# Editing a minibinder against Pseudomonas KaiB 1

The target is the KaiB 1 protein from Pseudomonas: MEICELRLYVSGNTTRSTRAIQNLRSLCDSEMAGAYTLEVIDIYQNPGAARDAQIIAVPTLMKLKPLPTRLLIGDLSDTATLRSALGIE

The starting binder: SEEEREVFERPLEREEDVERIVEELRRRLGLSEEDAEDLRRRLRRALEIKRMIAEGEILPVEPPGEPLEFAMVPERERRGRRRRFAARVFL

Co-folded model of the target and the binder:
Amino acid sequence: MEICELRLYVSGNTTRSTRAIQNLRSLCDSEMAGAYTLEVIDIYQNPGAARDAQIIAVPTLMKLKPLPTRLLIGDLSDTATLRSALGIE
Amino acid sequence: SEEEREVFERPLEREEDVERIVEELRRRLGLSEEDAEDLRRRLRRALEIKRMIAEGEILPVEPPGEPLEFAMVPERERRGRRRRFAARVFL
């Protein structure tokens, strides 16, 4: 079992950012409990981190591990696509 | 005083749209040359992201028809006032 390493870039407390956080946590907690890490980065609070990763679209989810690295954009409400991209199914 | 985020919605399809948007926002917001150049770079990156989505390199995970929000605020702080804004561009 491989730990899924995730980073989610958001823009403050906007509706889309809040949905993305909720949707991601809900899926990972129910289907990957204890097998993932998540770092949430607000691009306006930490613009250096967003710049270093070349992230300008929000919300953006970066799956860092397991390889290959994947980028997903949006509020993560398409659960089937999210599950598939994270390798859950 | 408090930070405000202004949202602008503009179509962004081609490179020529980049310069049109930069000139419009430069005038409306009084952007410095450094800030205008940063805006130009970010808009070009937005076009690249749209290409990557079309080619399957980035997966959209949301209902269709939602505009993407791009952070257009310069990340460096200069002396004096700082303004944050975000532009939404249509995919």

Nothing here is measured in a lab: every structure and every effect comes from computer prediction.

## The central loop and the strands beyond it

What happens when the binder's glutamate 66 goes to leucine, glutamate 69 to lysine and alanine 86 to proline? Glu66 has no steady contact, Glu69 pairs its backbone with target Val58, and Ala86 grazes target Tyr44.

Prediction: Affinity is much lower, and the binder cannot be placed reliably. Proline may disrupt the third strand, or target Arg16 may repel the lysine, but the edits cannot be separated.

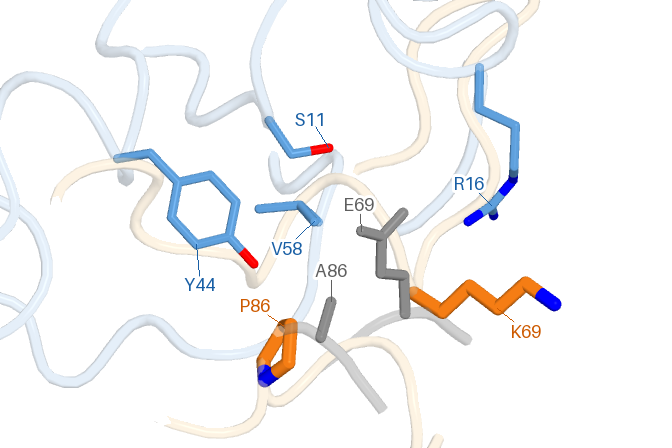
Glutamate 69 to lysine and alanine 86 to proline, overlaid on the earlier pose, with old side chains gray, new ones orange and target Arg16, Tyr44 and Val58 blue. Throughout, dashed lines are the polar contacts of just the one model drawn; the text follows the consensus of the predictions, so the two can differ.

What about aspartate 35 to glutamate, leucine 59 to tryptophan and glutamate 62 to glutamine in the starting binder? Asp35 makes no lasting contact, and Leu59 forms backbone hydrogen bonds with target Leu71 and Ile73. Glu62 makes a salt bridge to target Arg16 but lies near the like-charged Asp75.

Prediction: Affinity is higher, and this becomes the best design so far. Trp59 keeps the backbone bonds and spreads over target Arg70, Thr81, Ser84 and Ala85, while Gln62 hydrogen-bonds to Arg16 without a charge to oppose Asp75. Either could outweigh the contacts lost with target Tyr44, Gln54 and Val58. Glu35 stays off the interface.

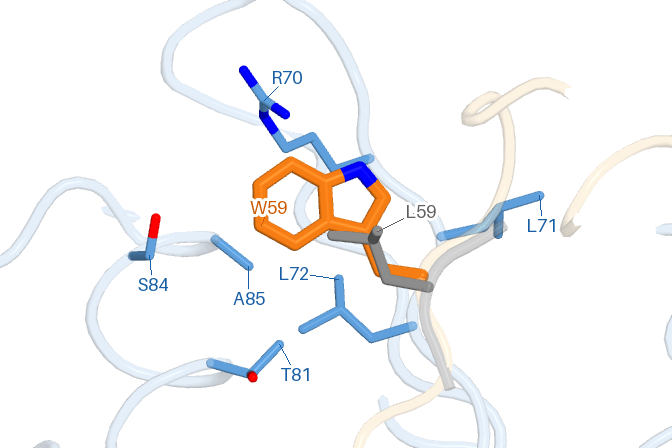
Leucine 59 to tryptophan, beside target Arg70, Thr81, Ser84 and Ala85.

How does proline 63 to tyrosine fare? This binder proline brushes target Asp75 and Ser77.

Prediction: Affinity falls far below that of the best design so far, with no dependable placement. The large ring may crowd the target, or the loop may need proline's stiffness.

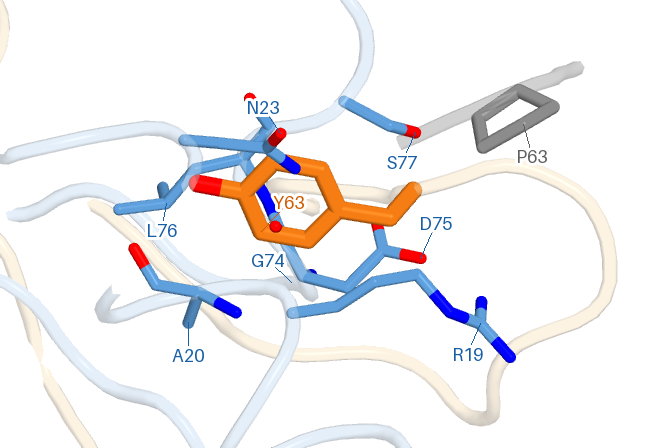
Proline 63 to tyrosine, overlaid on the earlier pose near target Asn23, Asp75 and Ser77.

What follows from proline 60 to isoleucine? The binder's Pro60 lightly touches target Ile73 and Thr81.

Prediction: The edit gives lower affinity. Ile60 touches the same residues and binder Trp59 gains target Leu72, so contacts do not explain it. Proline may hold its neighbors in position for backbone pairing.

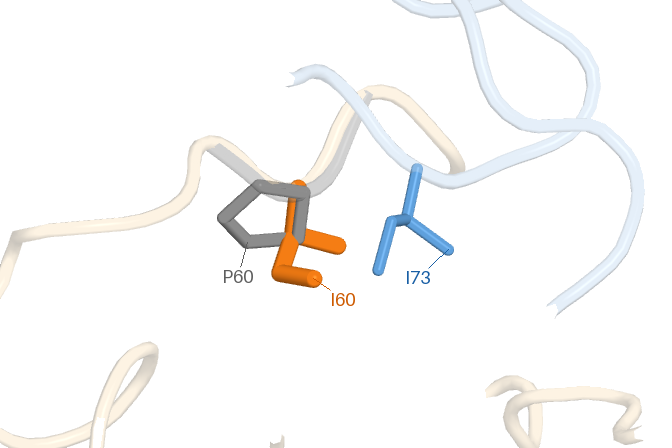
Proline 60 to isoleucine, beside target Ile73.

What does tryptophan 59 to aspartate do? The binder's ring covers target Arg70, Thr81, Ser84 and Ala85.

Prediction: Affinity is much lower, and no convincing complex forms. Even with Arg70 nearby, a small charged group is probably a poor substitute for a broad hydrophobic one.

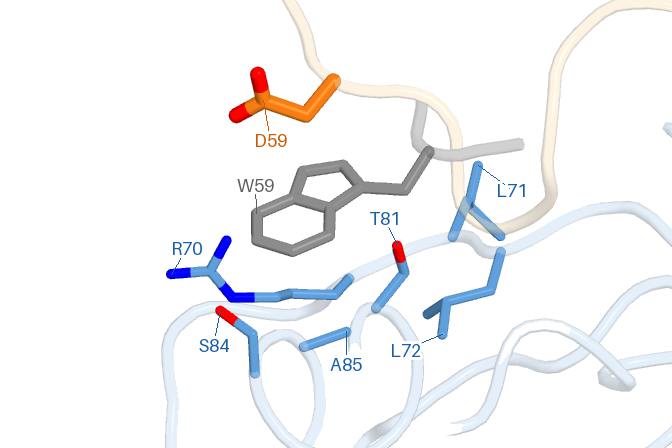
Tryptophan 59 to aspartate, overlaid on the earlier pose near target Arg70, Thr81 and Ala85.

## The second strand and the loop before it

What is the effect of phenylalanine 70 to alanine? In the binder's second strand, Phe70 rests against target Ile56 and Ala57.

Prediction: Lower affinity results, and the binder shifts. Its Ala70 and Leu68 now meet target Ile73, and its Glu48 meets Ile56. The ring seems to set how the strand is seated.

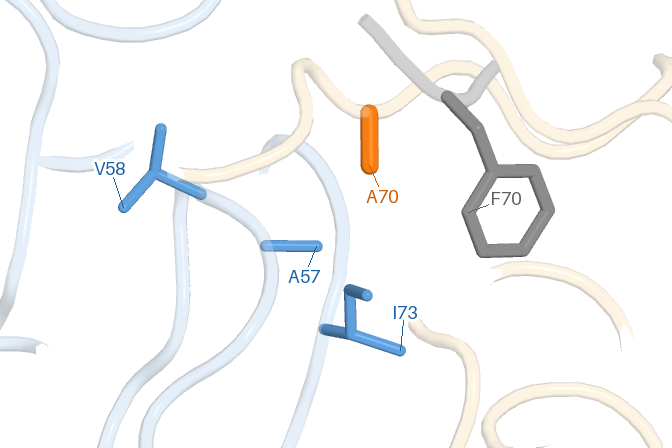
Phenylalanine 70 to alanine, with the old binder overlaid on the new pose near target Ala57, Val58 and Ile73.

How do tryptophan 59 to lysine and glutamine 62 to valine act together? Binder Trp59 covers the patch around target Thr81, and binder Gln62 hydrogen-bonds to target Arg16.

Prediction: The pair gives much lower affinity and leaves the binder's position uncertain. Lysine brings a positive charge near target Arg70, and valine cannot replace the side-chain hydrogen bond; either may matter.

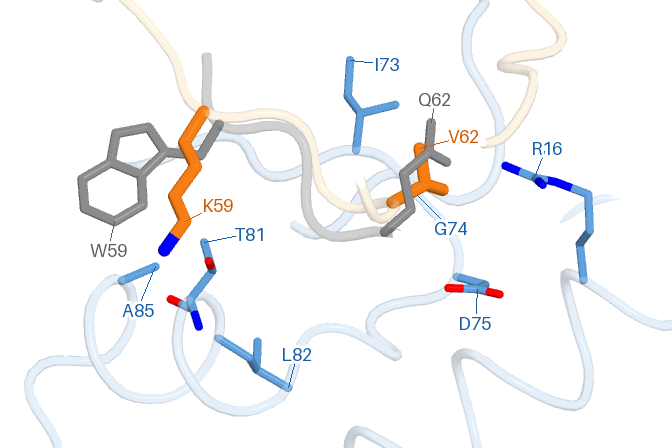
Tryptophan 59 to lysine and glutamine 62 to valine, overlaid on the earlier pose near target Arg16, Thr81 and Ala85.

What happens with leucine 68 to alanine? The binder's Leu68 only skims target Ile73.

Prediction: Affinity is lower. Ala68 has no steady contact, and binder Ala71 loses its backbone bond to target Ile56, suggesting that leucine steadies the strand.

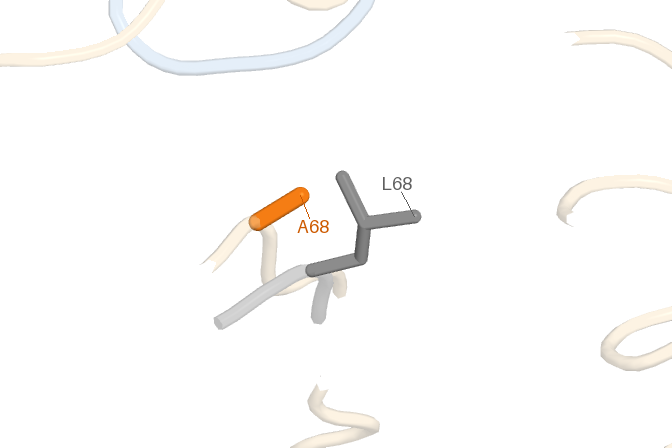
Leucine 68 to alanine, with the old binder overlaid on the new pose and no target residue close enough to draw.

And tryptophan 59 to glutamine? This again replaces the binder's ring over target Arg70, Thr81, Ser84 and Ala85.

Prediction: Affinity drops to a much lower level, without a trustworthy binding position. Glutamine is neutral, so lost hydrophobic surface probably matters more here than charge.

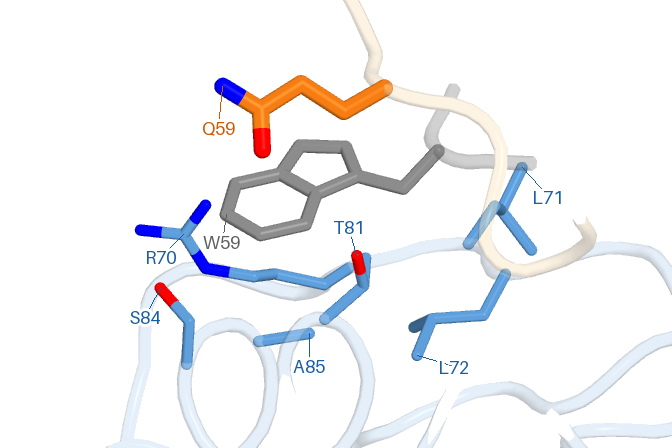
Tryptophan 59 to glutamine, overlaid on the earlier pose near target Arg70, Thr81 and Ala85.

## Around the binder's Val61

What comes of glutamate 2 to tyrosine, alanine 46 to leucine and valine 61 to isoleucine? Binder Glu2 has no steady contact, and Ala46 grazes target Ile56. Val61 nestles among target Leu72, Leu76, Asp78 and Leu82, with backbone bonds to Ile73 and Leu76.

Prediction: Affinity is lower than for the best design so far. Tyr2 stays clear, Leu46 presses against target Ile56, and Ile61 adds target Thr81 and a backbone bond to Asp75. These gains do not explain the result, though the pocket may be tight for isoleucine.

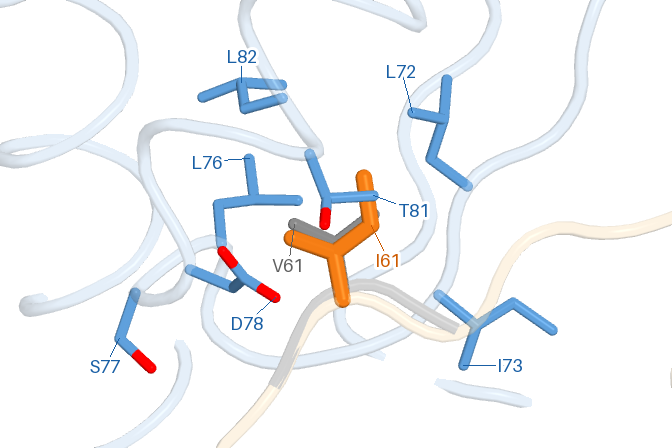
Valine 61 to isoleucine, among target Leu72, Leu76, Thr81 and Leu82.

What about valine 61 to glutamine alone? The binder's valine fills the pocket lined by target Leu72, Leu76 and Leu82.

Prediction: Much lower affinity follows. Gln61 touches more of the target and hydrogen-bonds to its Asp78 backbone, but burying a longer, polar side chain among leucines probably costs more than it gains.

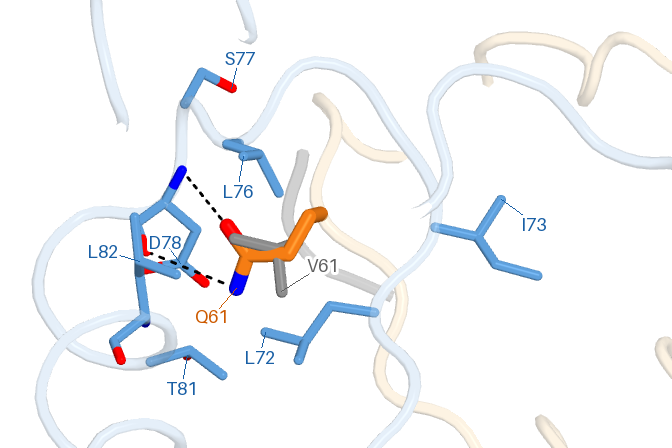
Valine 61 to glutamine, among target Leu72, Leu76, Asp78 and Leu82.

How does the binder respond to tryptophan 59 to aspartate, proline 63 to serine and glutamate 69 to phenylalanine? Trp59 covers the target's Thr81 patch, and Pro63 brushes its Asp75 and Ser77. Glu69 pairs with target Val58 and now forms a salt bridge with Arg16.

Prediction: Affinity is much lower, with no settled placement. Asp59 does this by itself, so little can be learned about the other edits.

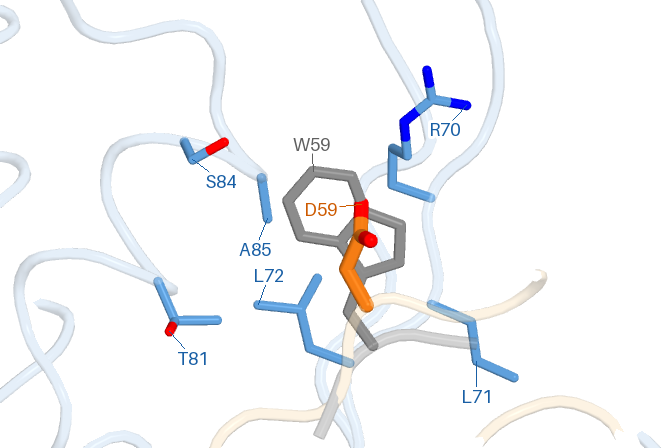
Tryptophan 59 to aspartate, beside target Arg70, Thr81 and Ala85.

## The second helix and the loops

What do aspartate 38 to glutamate and methionine 52 to arginine bring? Both sit in the binder's second helix, without steady target contact.

Prediction: They give higher affinity, making this the best design so far. Arg52 just reaches target Leu71, Glu38 stays away, and binder Trp59 adds target Leu72. The contacts explain little; a steadier helix is one possibility.

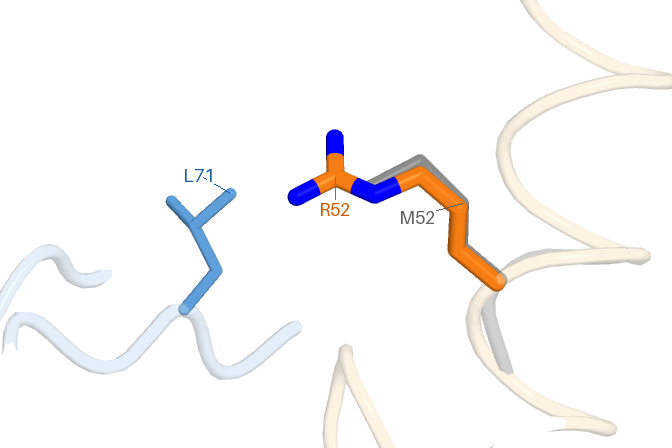
Methionine 52 to arginine, beside target Leu71.

What happens with glutamine 62 to asparagine and proline 63 to alanine? Binder Gln62 hydrogen-bonds to target Arg16 and lies against Gly74, while Pro63 skims Asp75 and Ser77.

Prediction: Affinity comes out lower. Ala63 gains a backbone bond to target Ser77, but Asn62 loses Arg16, and contacts with target Thr14 and Tyr44 disappear elsewhere. Asparagine may be too short, or the loop too loose.

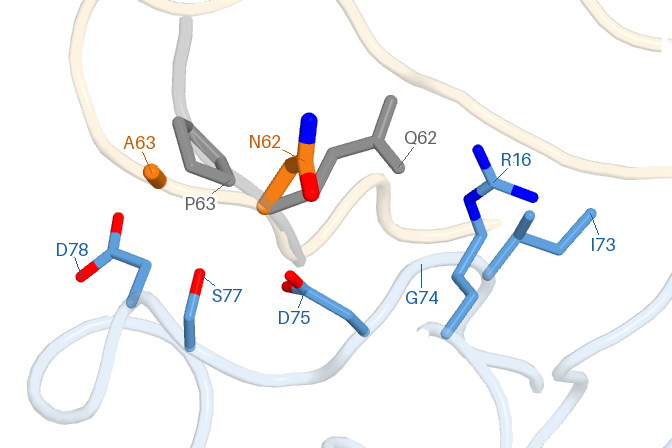
Glutamine 62 to asparagine and proline 63 to alanine, near target Arg16, Asp75 and Ser77.

What about arginine 45 to tryptophan, methionine 72 to tryptophan and glutamate 75 to leucine? Binder Arg45 leans on target Ile56, Met72 grazes that same residue, and Glu75 lies against target Tyr44.

Prediction: The design has much lower affinity. Trp45 keeps Ile56, Trp72 only brushes Tyr44, and Leu75 loses contact. The added hydrophobic bulk apparently finds little to bury against, though no single edit can be blamed.

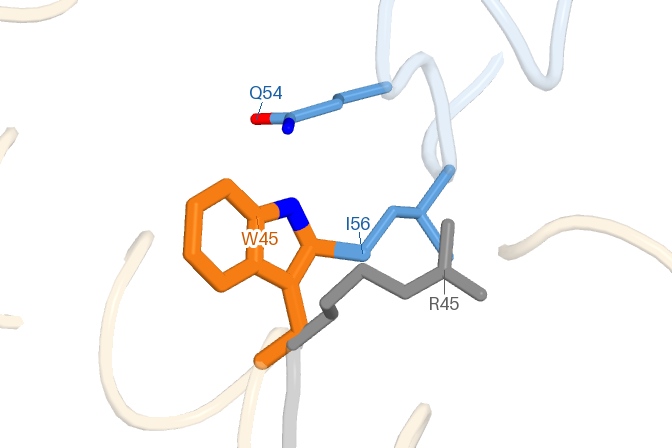
Arginine 45 to tryptophan, beside target Gln54 and Ile56.

How do tryptophan 59 to proline and glutamate 69 to tyrosine fare? Binder Trp59 covers the target's Thr81 patch and pairs with its Leu71 and Ile73; binder Glu69 engages target Arg16 and Val58.

Prediction: Affinity is much lower, and the binder finds no reliable position. Proline lacks both the broad ring and a backbone hydrogen to donate, while tyrosine cannot form the salt bridge; both may contribute.

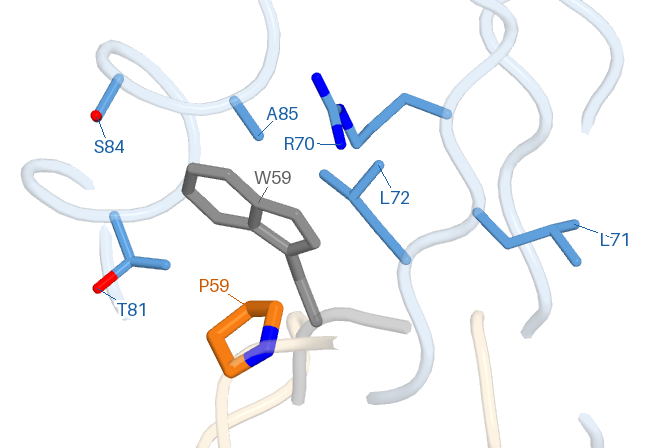
Tryptophan 59 to proline, overlaid on the earlier pose near target Leu71, Leu72 and Thr81.

## The tail and the second strand

What does phenylalanine 90 to tyrosine do? This residue in the binder's tail has no steady target contact.

Prediction: Affinity is higher, and the edit joins the best design so far. Tyr90 also stays off the target, so contacts offer no explanation; any effect is presumably indirect.

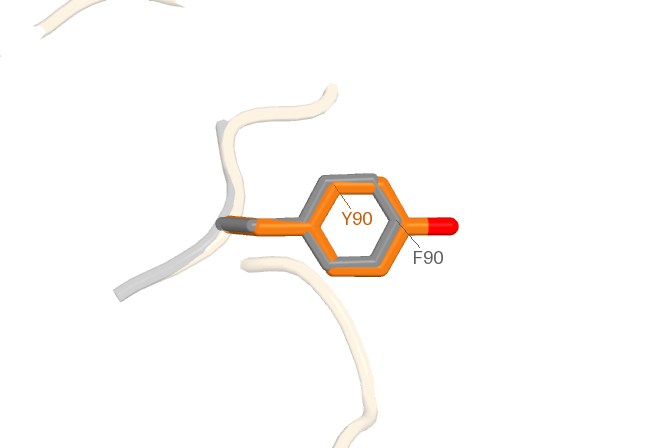
Phenylalanine 90 to tyrosine, with no target residue close enough to draw.

What follows from leucine 68 to serine and phenylalanine 70 to lysine? Binder Leu68 skims target Ile73, and Phe70 rests on target Ile56 and Ala57.

Prediction: The result is much lower affinity and no credible placement. As with the alanine edits, losing large hydrophobic side chains probably unsettles this strand.

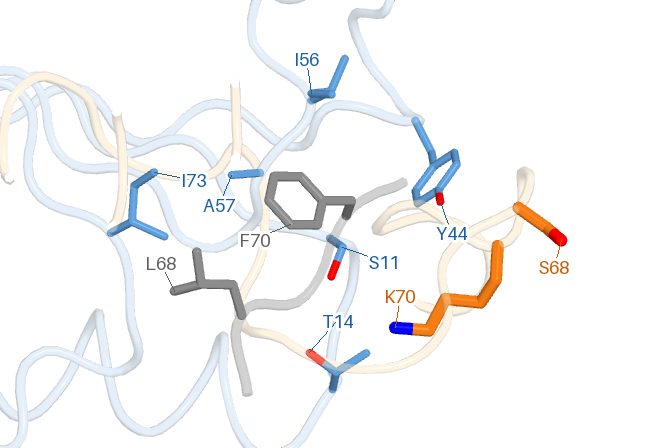
Leucine 68 to serine and phenylalanine 70 to lysine, overlaid on the earlier pose near target Ile56, Ala57 and Ile73.

What happens with alanine 46 to glutamate, phenylalanine 70 to methionine and alanine 71 to leucine? Binder Ala46 grazes target Ile56, Phe70 contacts Ile56 and Ala57, and Ala71 pairs its backbone with Ile56.

Prediction: Affinity is much lower, and the binder moves. Glu46 loses contact, Met70 trades target Ile56 for Ile73, and Leu71 pairs with target Val58 instead. The strand seems to slip out of register, though which edit drives this is unclear.

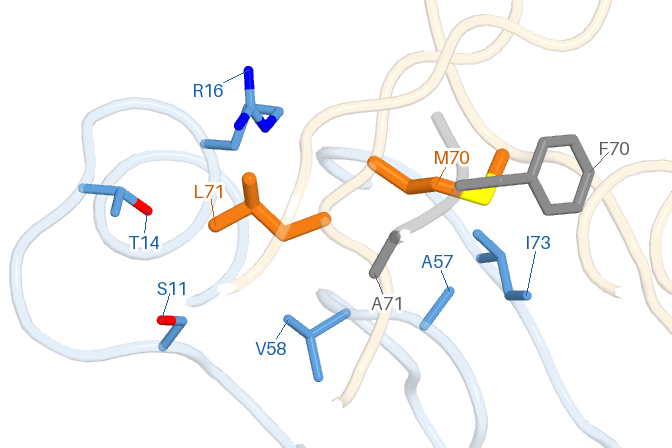
Phenylalanine 70 to methionine and alanine 71 to leucine, with the old binder overlaid on the new pose near target Ala57, Val58 and Ile73.

## What the target wants

The best design overall carries Glu35, Glu38, Arg52, Trp59, Gln62 and Tyr90. Its predicted affinity is much higher than the starting binder's, and its interface is modelled with confidence.

Its sequence: SEEEREVFERPLEREEDVERIVEELRRRLGLSEEEAEELRRRLRRALEIKRRIAEGEIWPVQPPGEPLEFAMVPERERRGRRRRFAARVYL

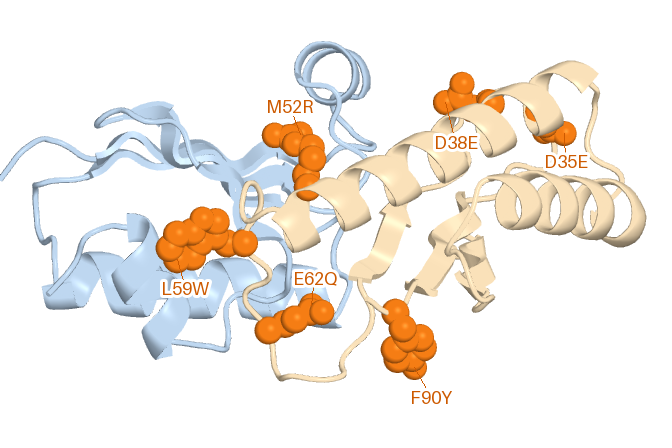
The final complex, with the target pale blue, the binder pale orange and side chains that differ from the start as orange spheres.

The predictions favor a binder that pairs its backbone with two stretches of the target. Binder positions 59 and 61 bond to target Leu71, Ile73 and Leu76, while positions 69 and 71 bond to target Val58 and Ile56.

Around that pairing, they favor a large hydrophobic side chain such as tryptophan at 59, a compact valine at 61, and phenylalanine at 70 with leucine at 68. Prolines at 60 and 63 appear to shape the loop. Target Arg16 is met by the binder's Gln62, Glu66 and Glu69, though none is tested alone.

The predictions argue against polar or charged residues at 59, glutamine at 61, a bulky ring at 63, and trimming 68 or 70. Extra contacts alone do not ensure higher predicted affinity.